The starting design is a 78-residue helical minibinder set against the helices of a HEAT repeat-containing protein from an unclassified Sphingomonas.

Target: MMDRDLARIVIGSAFRASRELTELVPLLKEHDDQSEDLRLGLASAIAEIGQAVLNPLFEAFPDMEAETDNLIERYGRAI

Starting design: NKYLDDVRETVKSDDVEYSLREILRILVLIKQDYPDKMAAKLFKAIVQILKENGKEEVLKKLLNDGIGRRFVKLVENN

Backbone model:
Amino acid sequence: MMDRDLARIVIGSAFRASRELTELVPLLKEHDDQSEDLRLGLASAIAEIGQAVLNPLFEAFPDMEAETDNLIERYGRAI
Amino acid sequence: NKYLDDVRETVKSDDVEYSLREILRILVLIKQDYPDKMAAKLFKAIVQILKENGKEEVLKKLLNDGIGRRFVKLVENN
Repeated sequence: MMDRDLARIVIGSAFRASRELTELVPLLKEHDDQSEDLRLGLASAIAEIGQAVLNPLFEAFPDMEAETDNLIERYGRAI
Repeated sequence: NKYLDDVRETVKSDDVEYSLREILRILVLIKQDYPDKMAAKLFKAIVQILKENGKEEVLKKLLNDGIGRRFVKLVENN
């Protein structure tokens, strides 16, 4: 079983990466009329971080998912 | 609605993992493009499309995915 501190590090990095990609979607929409395919690619990458990284970690540590959901609900972000 | 049309095309596939991935990326874009009330409405429509097309396994996986769970909360809050 993965160490809990390591899981927190990976989860945190996954959320930061996801947020960076998410911020690119409206940037491209605003500045490039031909960006639809790239925005779809970014959306796919964001979804894959969730499926491949966050979902397995939250299955292993459900209390961390509850903690993360609570932070988002209260503060609008997990980190 | 273009996103709902994309979902209607996606559900023609028998490939569960393909369908799930397409719907998840559509939901990412819906959250970016619409205020919460409309995003919640579109999510409900997607769930209905899945039910009407017999895509119960895709729906089950969607509702167990973190993105799906956040949209369920969005619906509950709107």

All structures and outcomes here are computed rather than measured, so real binding may differ.

On the binder's helix 2, Arg25, Val28 and Leu29 gather around the target's Ala43, and Gln32 rests on target Thr22. Binder Arg21 and Asp33 form salt bridges with target Glu48 and Lys29. Further along, the binder's Asp65 hydrogen-bonds to target Asn55, while helix 5 meets target Ala47, Glu65 and Glu73. Each trial alters the baseline, meaning the best design so far.

## Trial 1

Does V28Q+Q32T help or harm binding? It harms predicted binding, so the baseline stays. Binder Val28 had nestled against target Ala43 and Ile46, and Gln32 against Thr22, but neither replacement can be placed reliably. Polar glutamine may suit that nonpolar patch poorly, though either swap could be responsible.

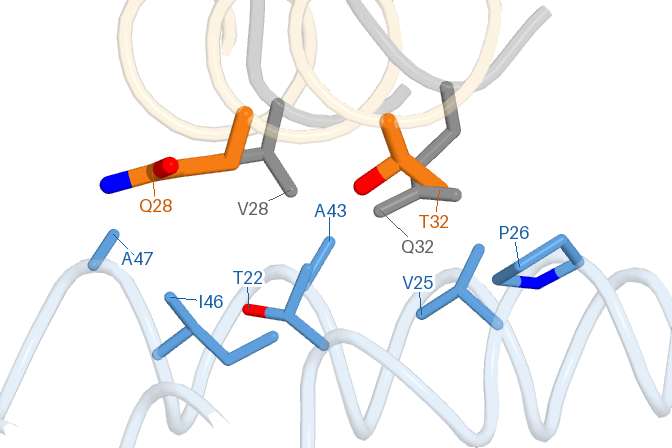
V28Q+Q32T near target Thr22, Ala43 and Ile46, with old side chains gray, new ones orange and target residues blue. The close-ups each come from a single predicted structure, whose polar contacts are dashed; the description keeps to bonds found in a majority of the models.

## Trial 2

Does Q32I improve binding to the target? Yes, the predicted gain is large, and this becomes the baseline. Isoleucine keeps glutamine's contact with target Thr22 and adds Val25, while binder Val28 picks up target Ala47. A branched hydrocarbon probably matches the methyl groups of threonine and valine better than an amide does.

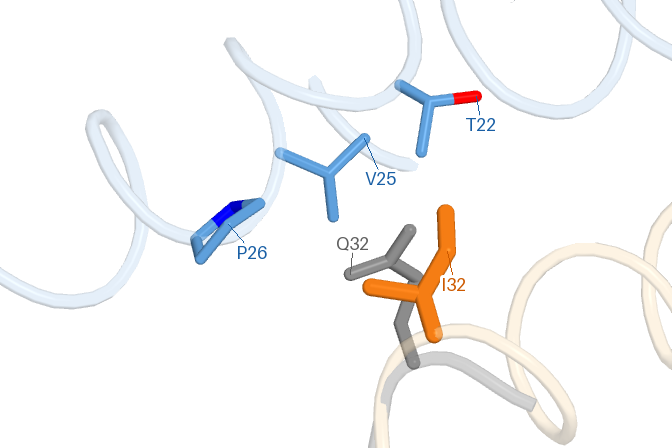
Q32I beside target Thr22, Val25 and Pro26.

## Trial 3

What's the verdict on R25F? Unfavorable, with much weaker predicted binding, so it is dropped. Binder Arg25 lies along target Leu40, Ala43 and Ser44, hydrogen-bonding to the serine. Phenylalanine's placement is uncertain, but a rigid ring may be unable to follow the surface as a flexible chain can.

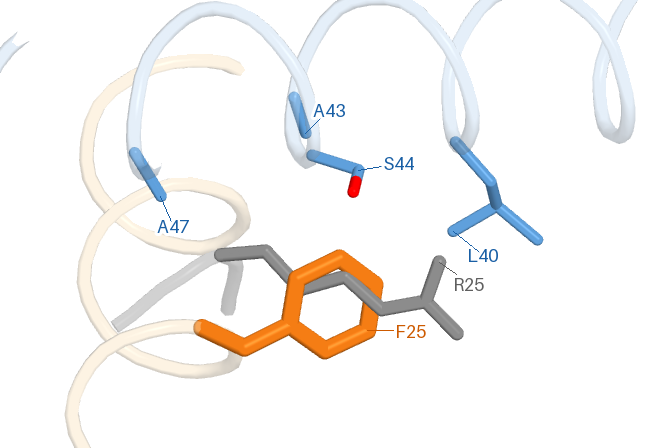
R25F beside target Leu40, Ala43, Ser44 and Ala47.

## Trial 4

How does R25K+I32A+N77S rate? Most likely very harmful, according to the prediction, and the baseline stands. Binder Lys25 loses target Leu40 and the hydrogen bond to Ser44, while the smaller Ala32 keeps target Val25 but loses Thr22. On helix 5, Ser77 gives up a faint contact with target Glu73. Thinner packing along helix 2 is a plausible cause, but no swap is isolated.

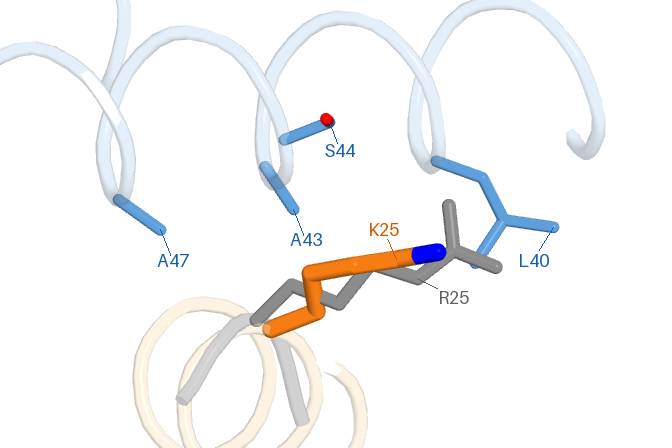
R25K beside target Leu40, Ala43, Ser44 and Ala47.

## Trial 5

Does K2S+D65N+K73E compromise binding relative to the baseline? Yes, predicted binding falls sharply, and none is kept. Binder Ser2 loses lysine's salt bridge to target Glu36, and the loop's Asn65 only grazes target Asn55, to which aspartate had hydrogen-bonded. Binder Glu73 puts a negative charge beside target Asp69, where lysine had rested. Any of these could outweigh the salt bridges gained elsewhere.

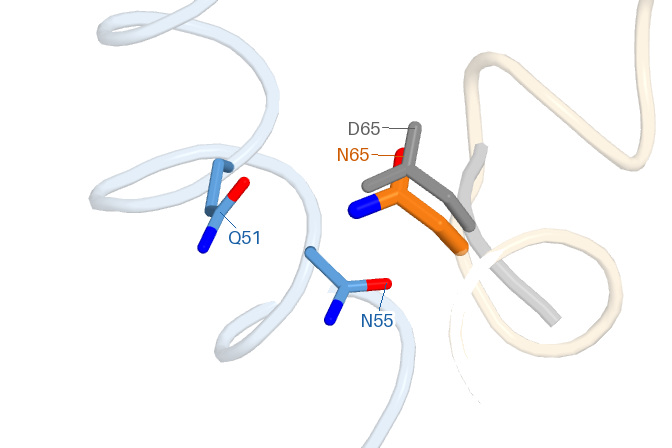
D65N beside target Gln51 and Asn55.

## Trial 6

Put plainly, does L24S help or harm? It greatly harms modelled binding and is discarded. This helix 2 position trades packing against target Gln51 for a hydrogen bond to it. Binder Ile67 also loses target Ala47, and binder Lys2 ends up near the like-charged target Arg39. Serine may be too small to support the surrounding packing.

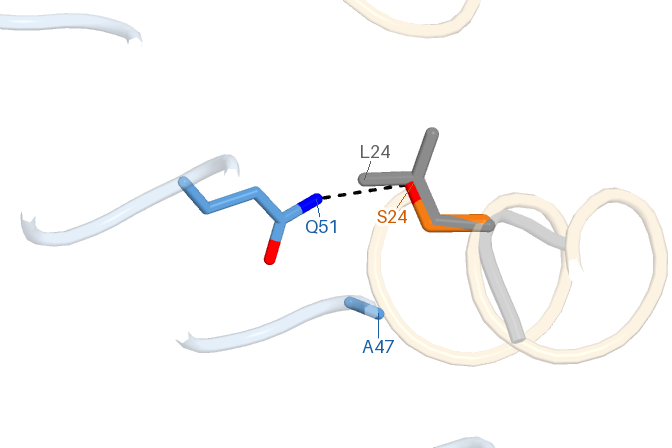
L24S beside target Ala47 and Gln51.

## Trial 7

Does T10I improve binding? No, it makes predicted binding worse, so threonine stays. Neither residue at this helix 1 position keeps a hold on the target, and binder Asp33 even gains a salt bridge to target Arg39. The contacts do not explain the loss.

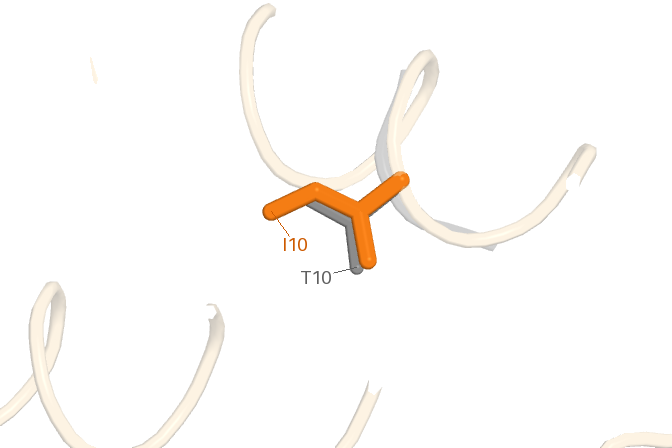
T10I, with no target residue close enough to draw.

## Trial 8

What's the verdict on R25H? Unfavorable: binding is expected to be far weaker, and arginine remains. Histidine touches only target Ser44, giving up the hydrogen bond there and the packing against Leu40 and Ala43. As with phenylalanine, a ring seems a poor substitute for an extended chain.

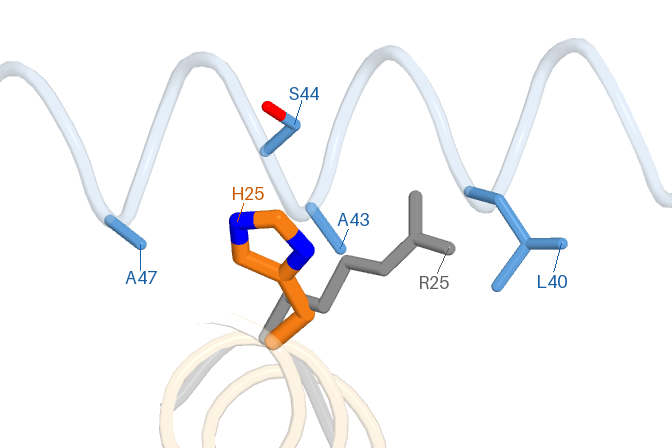
R25H beside target Leu40, Ala43, Ser44 and Ala47.

## Trial 9

How does G66Y+V75A+N78H rate? Most likely beneficial: predicted binding improves, and all three swaps join the baseline. At the start of helix 5, Gly66 offered only a backbone hydrogen bond to target Asn55. Tyrosine keeps it and lays its ring against target Phe15, Leu54, Phe58 and Glu65. Binder Arg70 also gains a salt bridge to target Asp69 and contact with Ile72.

Binder positions 75 and 78 make no lasting target contact before or after. Covering the largely hydrophobic patch is therefore the likeliest explanation, although G66Y is not tested alone.

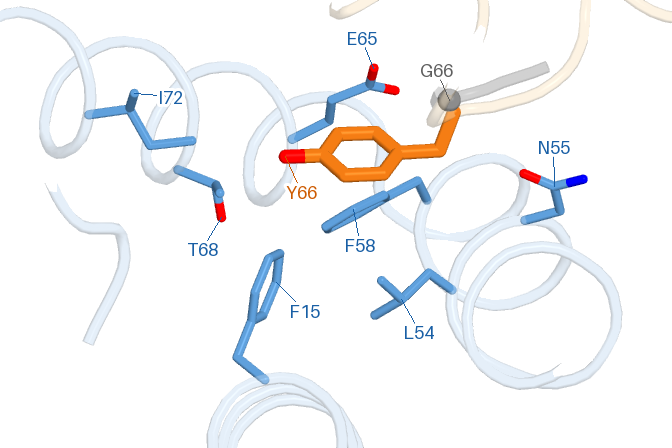
G66Y among target Phe15, Leu54, Asn55, Phe58 and Glu65.

## Trial 10

Does K60S compromise binding? No, its predicted binding roughly matches the baseline, which is retained. Neither lysine nor serine engages the target from this helix 4 position, so there is probably little to lose.

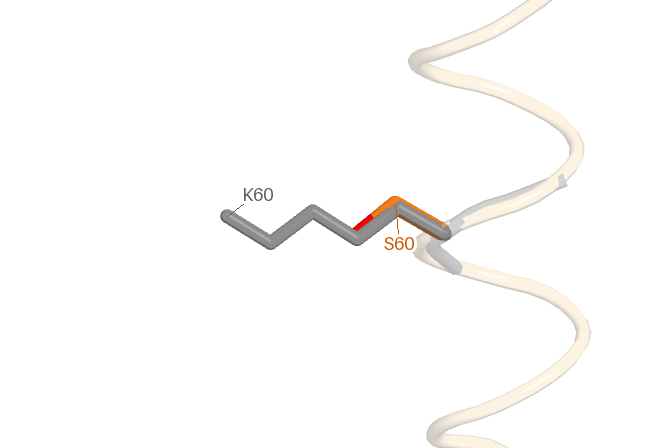
K60S, with no target residue near enough to show.

## Trial 11

Does L24I+I32P help or harm? It harms computed binding and is set aside. Binder Ile24 sits more firmly on target Ala47 and Gln51 than leucine did, while Pro32 keeps target Val25 and exchanges Thr22 for Pro26. Binder Val28 and Ile67 both lose target Ala47. Proline lacks a backbone hydrogen-bond donor and may distort helix 2, but the swaps cannot be judged separately.

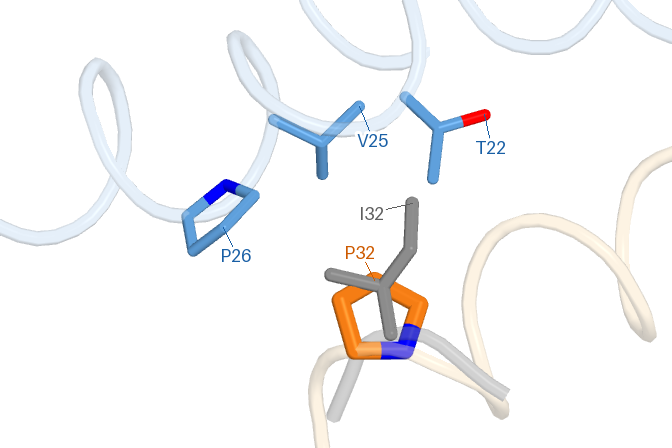
I32P beside target Thr22, Val25 and Pro26.

## Trial 12

Does M38E improve binding? No, it is predicted to be roughly neutral, and the baseline is unchanged. This helix 3 position has no stable target contact with either side chain, so the added charge apparently finds no partner.

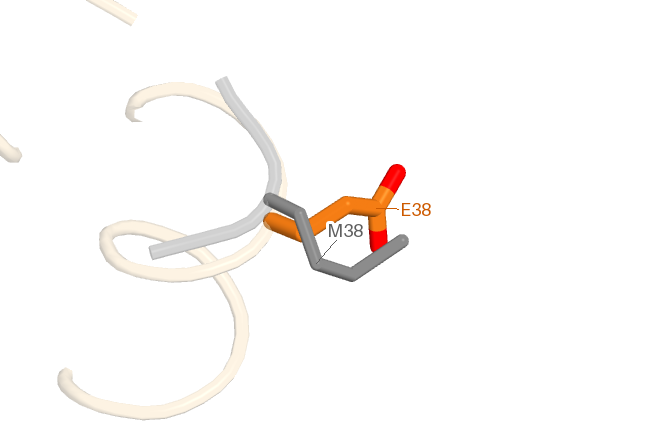
M38E, with no target residue within drawing range.

## Trial 13

What's the verdict on L24N+R25M? Neutral: modelled binding is about the same, and the pair is not adopted. Binder Asn24 brushes target Ala47 and Gln51 as leucine did. Met25 preserves arginine's packing on target Leu40, Ala43 and Ser44 without the hydrogen bond, and helix 5 gains contacts with target Gly50 and Asn55. Shape may matter more than charge at binder position 25, though those gains could mask a cost.

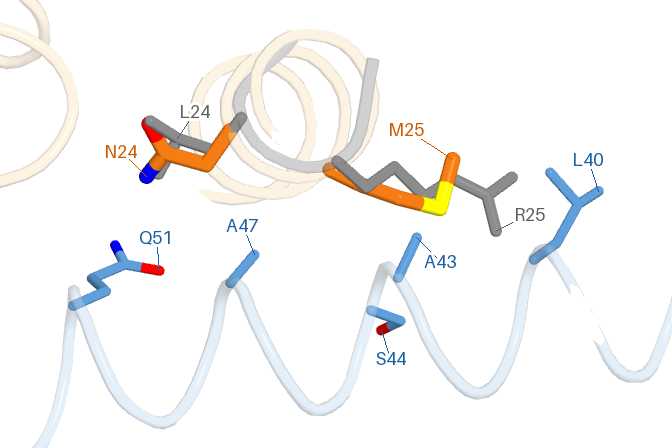
L24N+R25M beside target Leu40, Ala43, Ser44, Ala47 and Gln51.

## Trial 14

How does R25H+I32H+Y66F rate? Most likely very harmful to binding, as computed, so none is carried forward. Binder Phe66 keeps tyrosine's contacts, but His25 loses target Leu40 despite hydrogen-bonding to Ser44. Binder His32 loses target Val25, and Val28 loses target Ala47. Suspicion falls on the histidines, especially as R25H alone fares badly in trial 8.

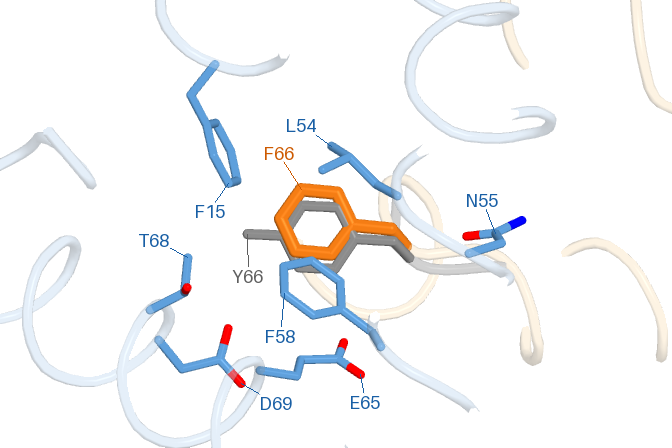
Y66F among target Phe15, Leu54, Asn55, Phe58 and Glu65.

## Trial 15

Does D33E+M38E compromise binding? No, it is a predicted improvement, and both swaps enter the baseline. Binder Glu38 still has no lasting target contact, and M38E alone is neutral in trial 12, which points to D33E or the combination. Yet binder Asp33 had a salt bridge to target Arg39, whereas the longer Glu33 only skims Lys29 and Arg39. The contacts leave this gain unexplained.

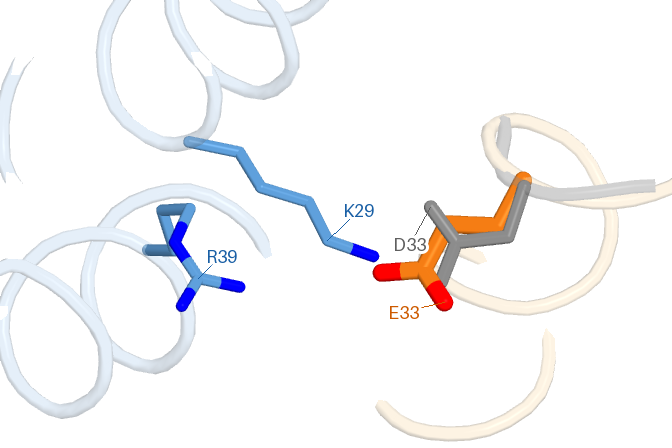
D33E beside target Lys29 and Arg39.

## Trial 16

Does K2G help or harm? Neither, really, in the prediction, so lysine stays. In this baseline, Lys2 on helix 1 makes only glancing contact with target Glu36. Glycine removes it, apparently at little cost.

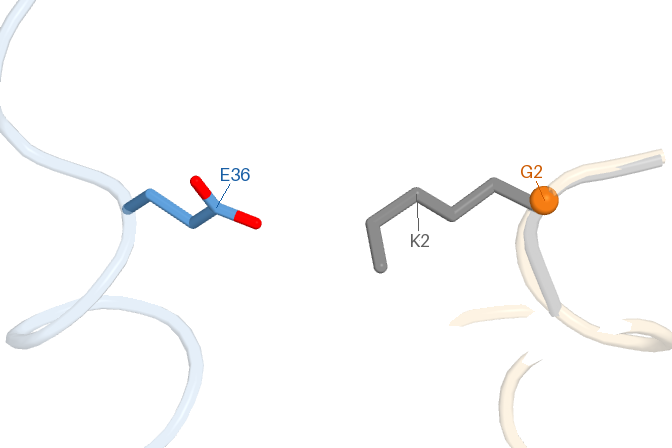
K2G near target Glu36.

## Trial 17

Does R25E improve binding? No, it is expected to be roughly neutral and is not kept. Glutamate loses target Leu40 but retains Ala43, Ser44 and the hydrogen bond. Binder Val28 and Ile67 lose target Ala47, while binder Arg21 moves onto it and hydrogen-bonds to Ser44, perhaps compensating. A positive charge at binder position 25 seems dispensable in this baseline.

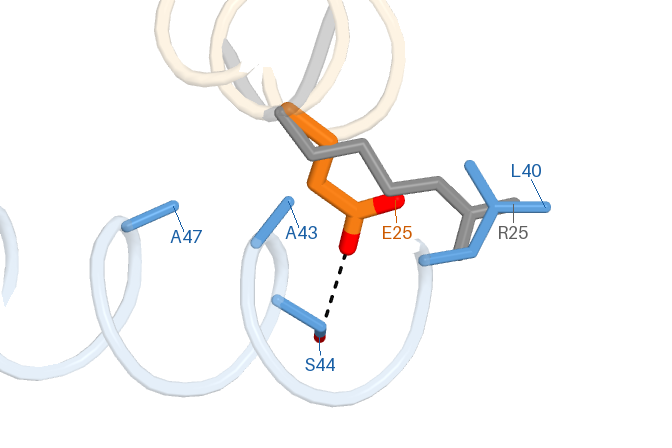
R25E beside target Leu40, Ala43, Ser44 and Ala47.

## What the predictions favor

The best design comes from trial 15 and carries Q32I+D33E+M38E+G66Y+V75A+N78H. It is predicted to bind far better than the start, with a confidently modelled interface.

Final design: NKYLDDVRETVKSDDVEYSLREILRILVLIKIEYPDKEAAKLFKAIVQILKENGKEEVLKKLLNDYIGRRFVKLAENH

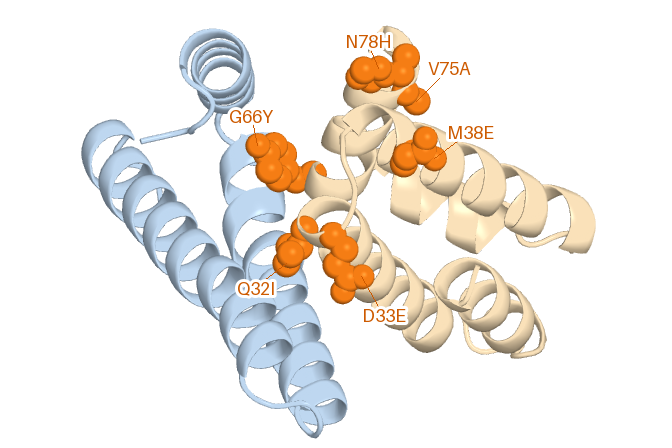
The final complex, with the target pale blue, the binder pale orange and side chains that differ from the start as orange spheres.

The predictions favor a nonpolar center carried by helices 2 and 5. Binder Val28, Leu29 and Ile67 cover the target surface formed by Ala43, Ile46 and Ala47. Isoleucine at binder position 32, against target Thr22 and Val25, gives the clearest single gain. An aromatic ring at binder position 66 appears to suit target Phe15, Leu54 and Phe58. Binder position 25 seems to need an extended, flexible chain: arginine serves, and methionine and glutamate are tolerated in later baselines, while lysine appears only in a losing combination.

Around that center, the favored design pairs binder Arg21 with target Glu48, Asp65 with target Asn55, Arg69 with target Glu65, and Arg70 and Lys73 with target Asp69. Binder Glu33 lies near target Lys29 and Arg39.

The predictions argue against rings at binder position 25, serine at 24 and, for unclear reasons, isoleucine at 10. Combined swaps suggest, less firmly, avoiding a polar residue at 28, a small, polar or proline residue at 32, the loss of Asp65, and a negative charge facing target Asp69.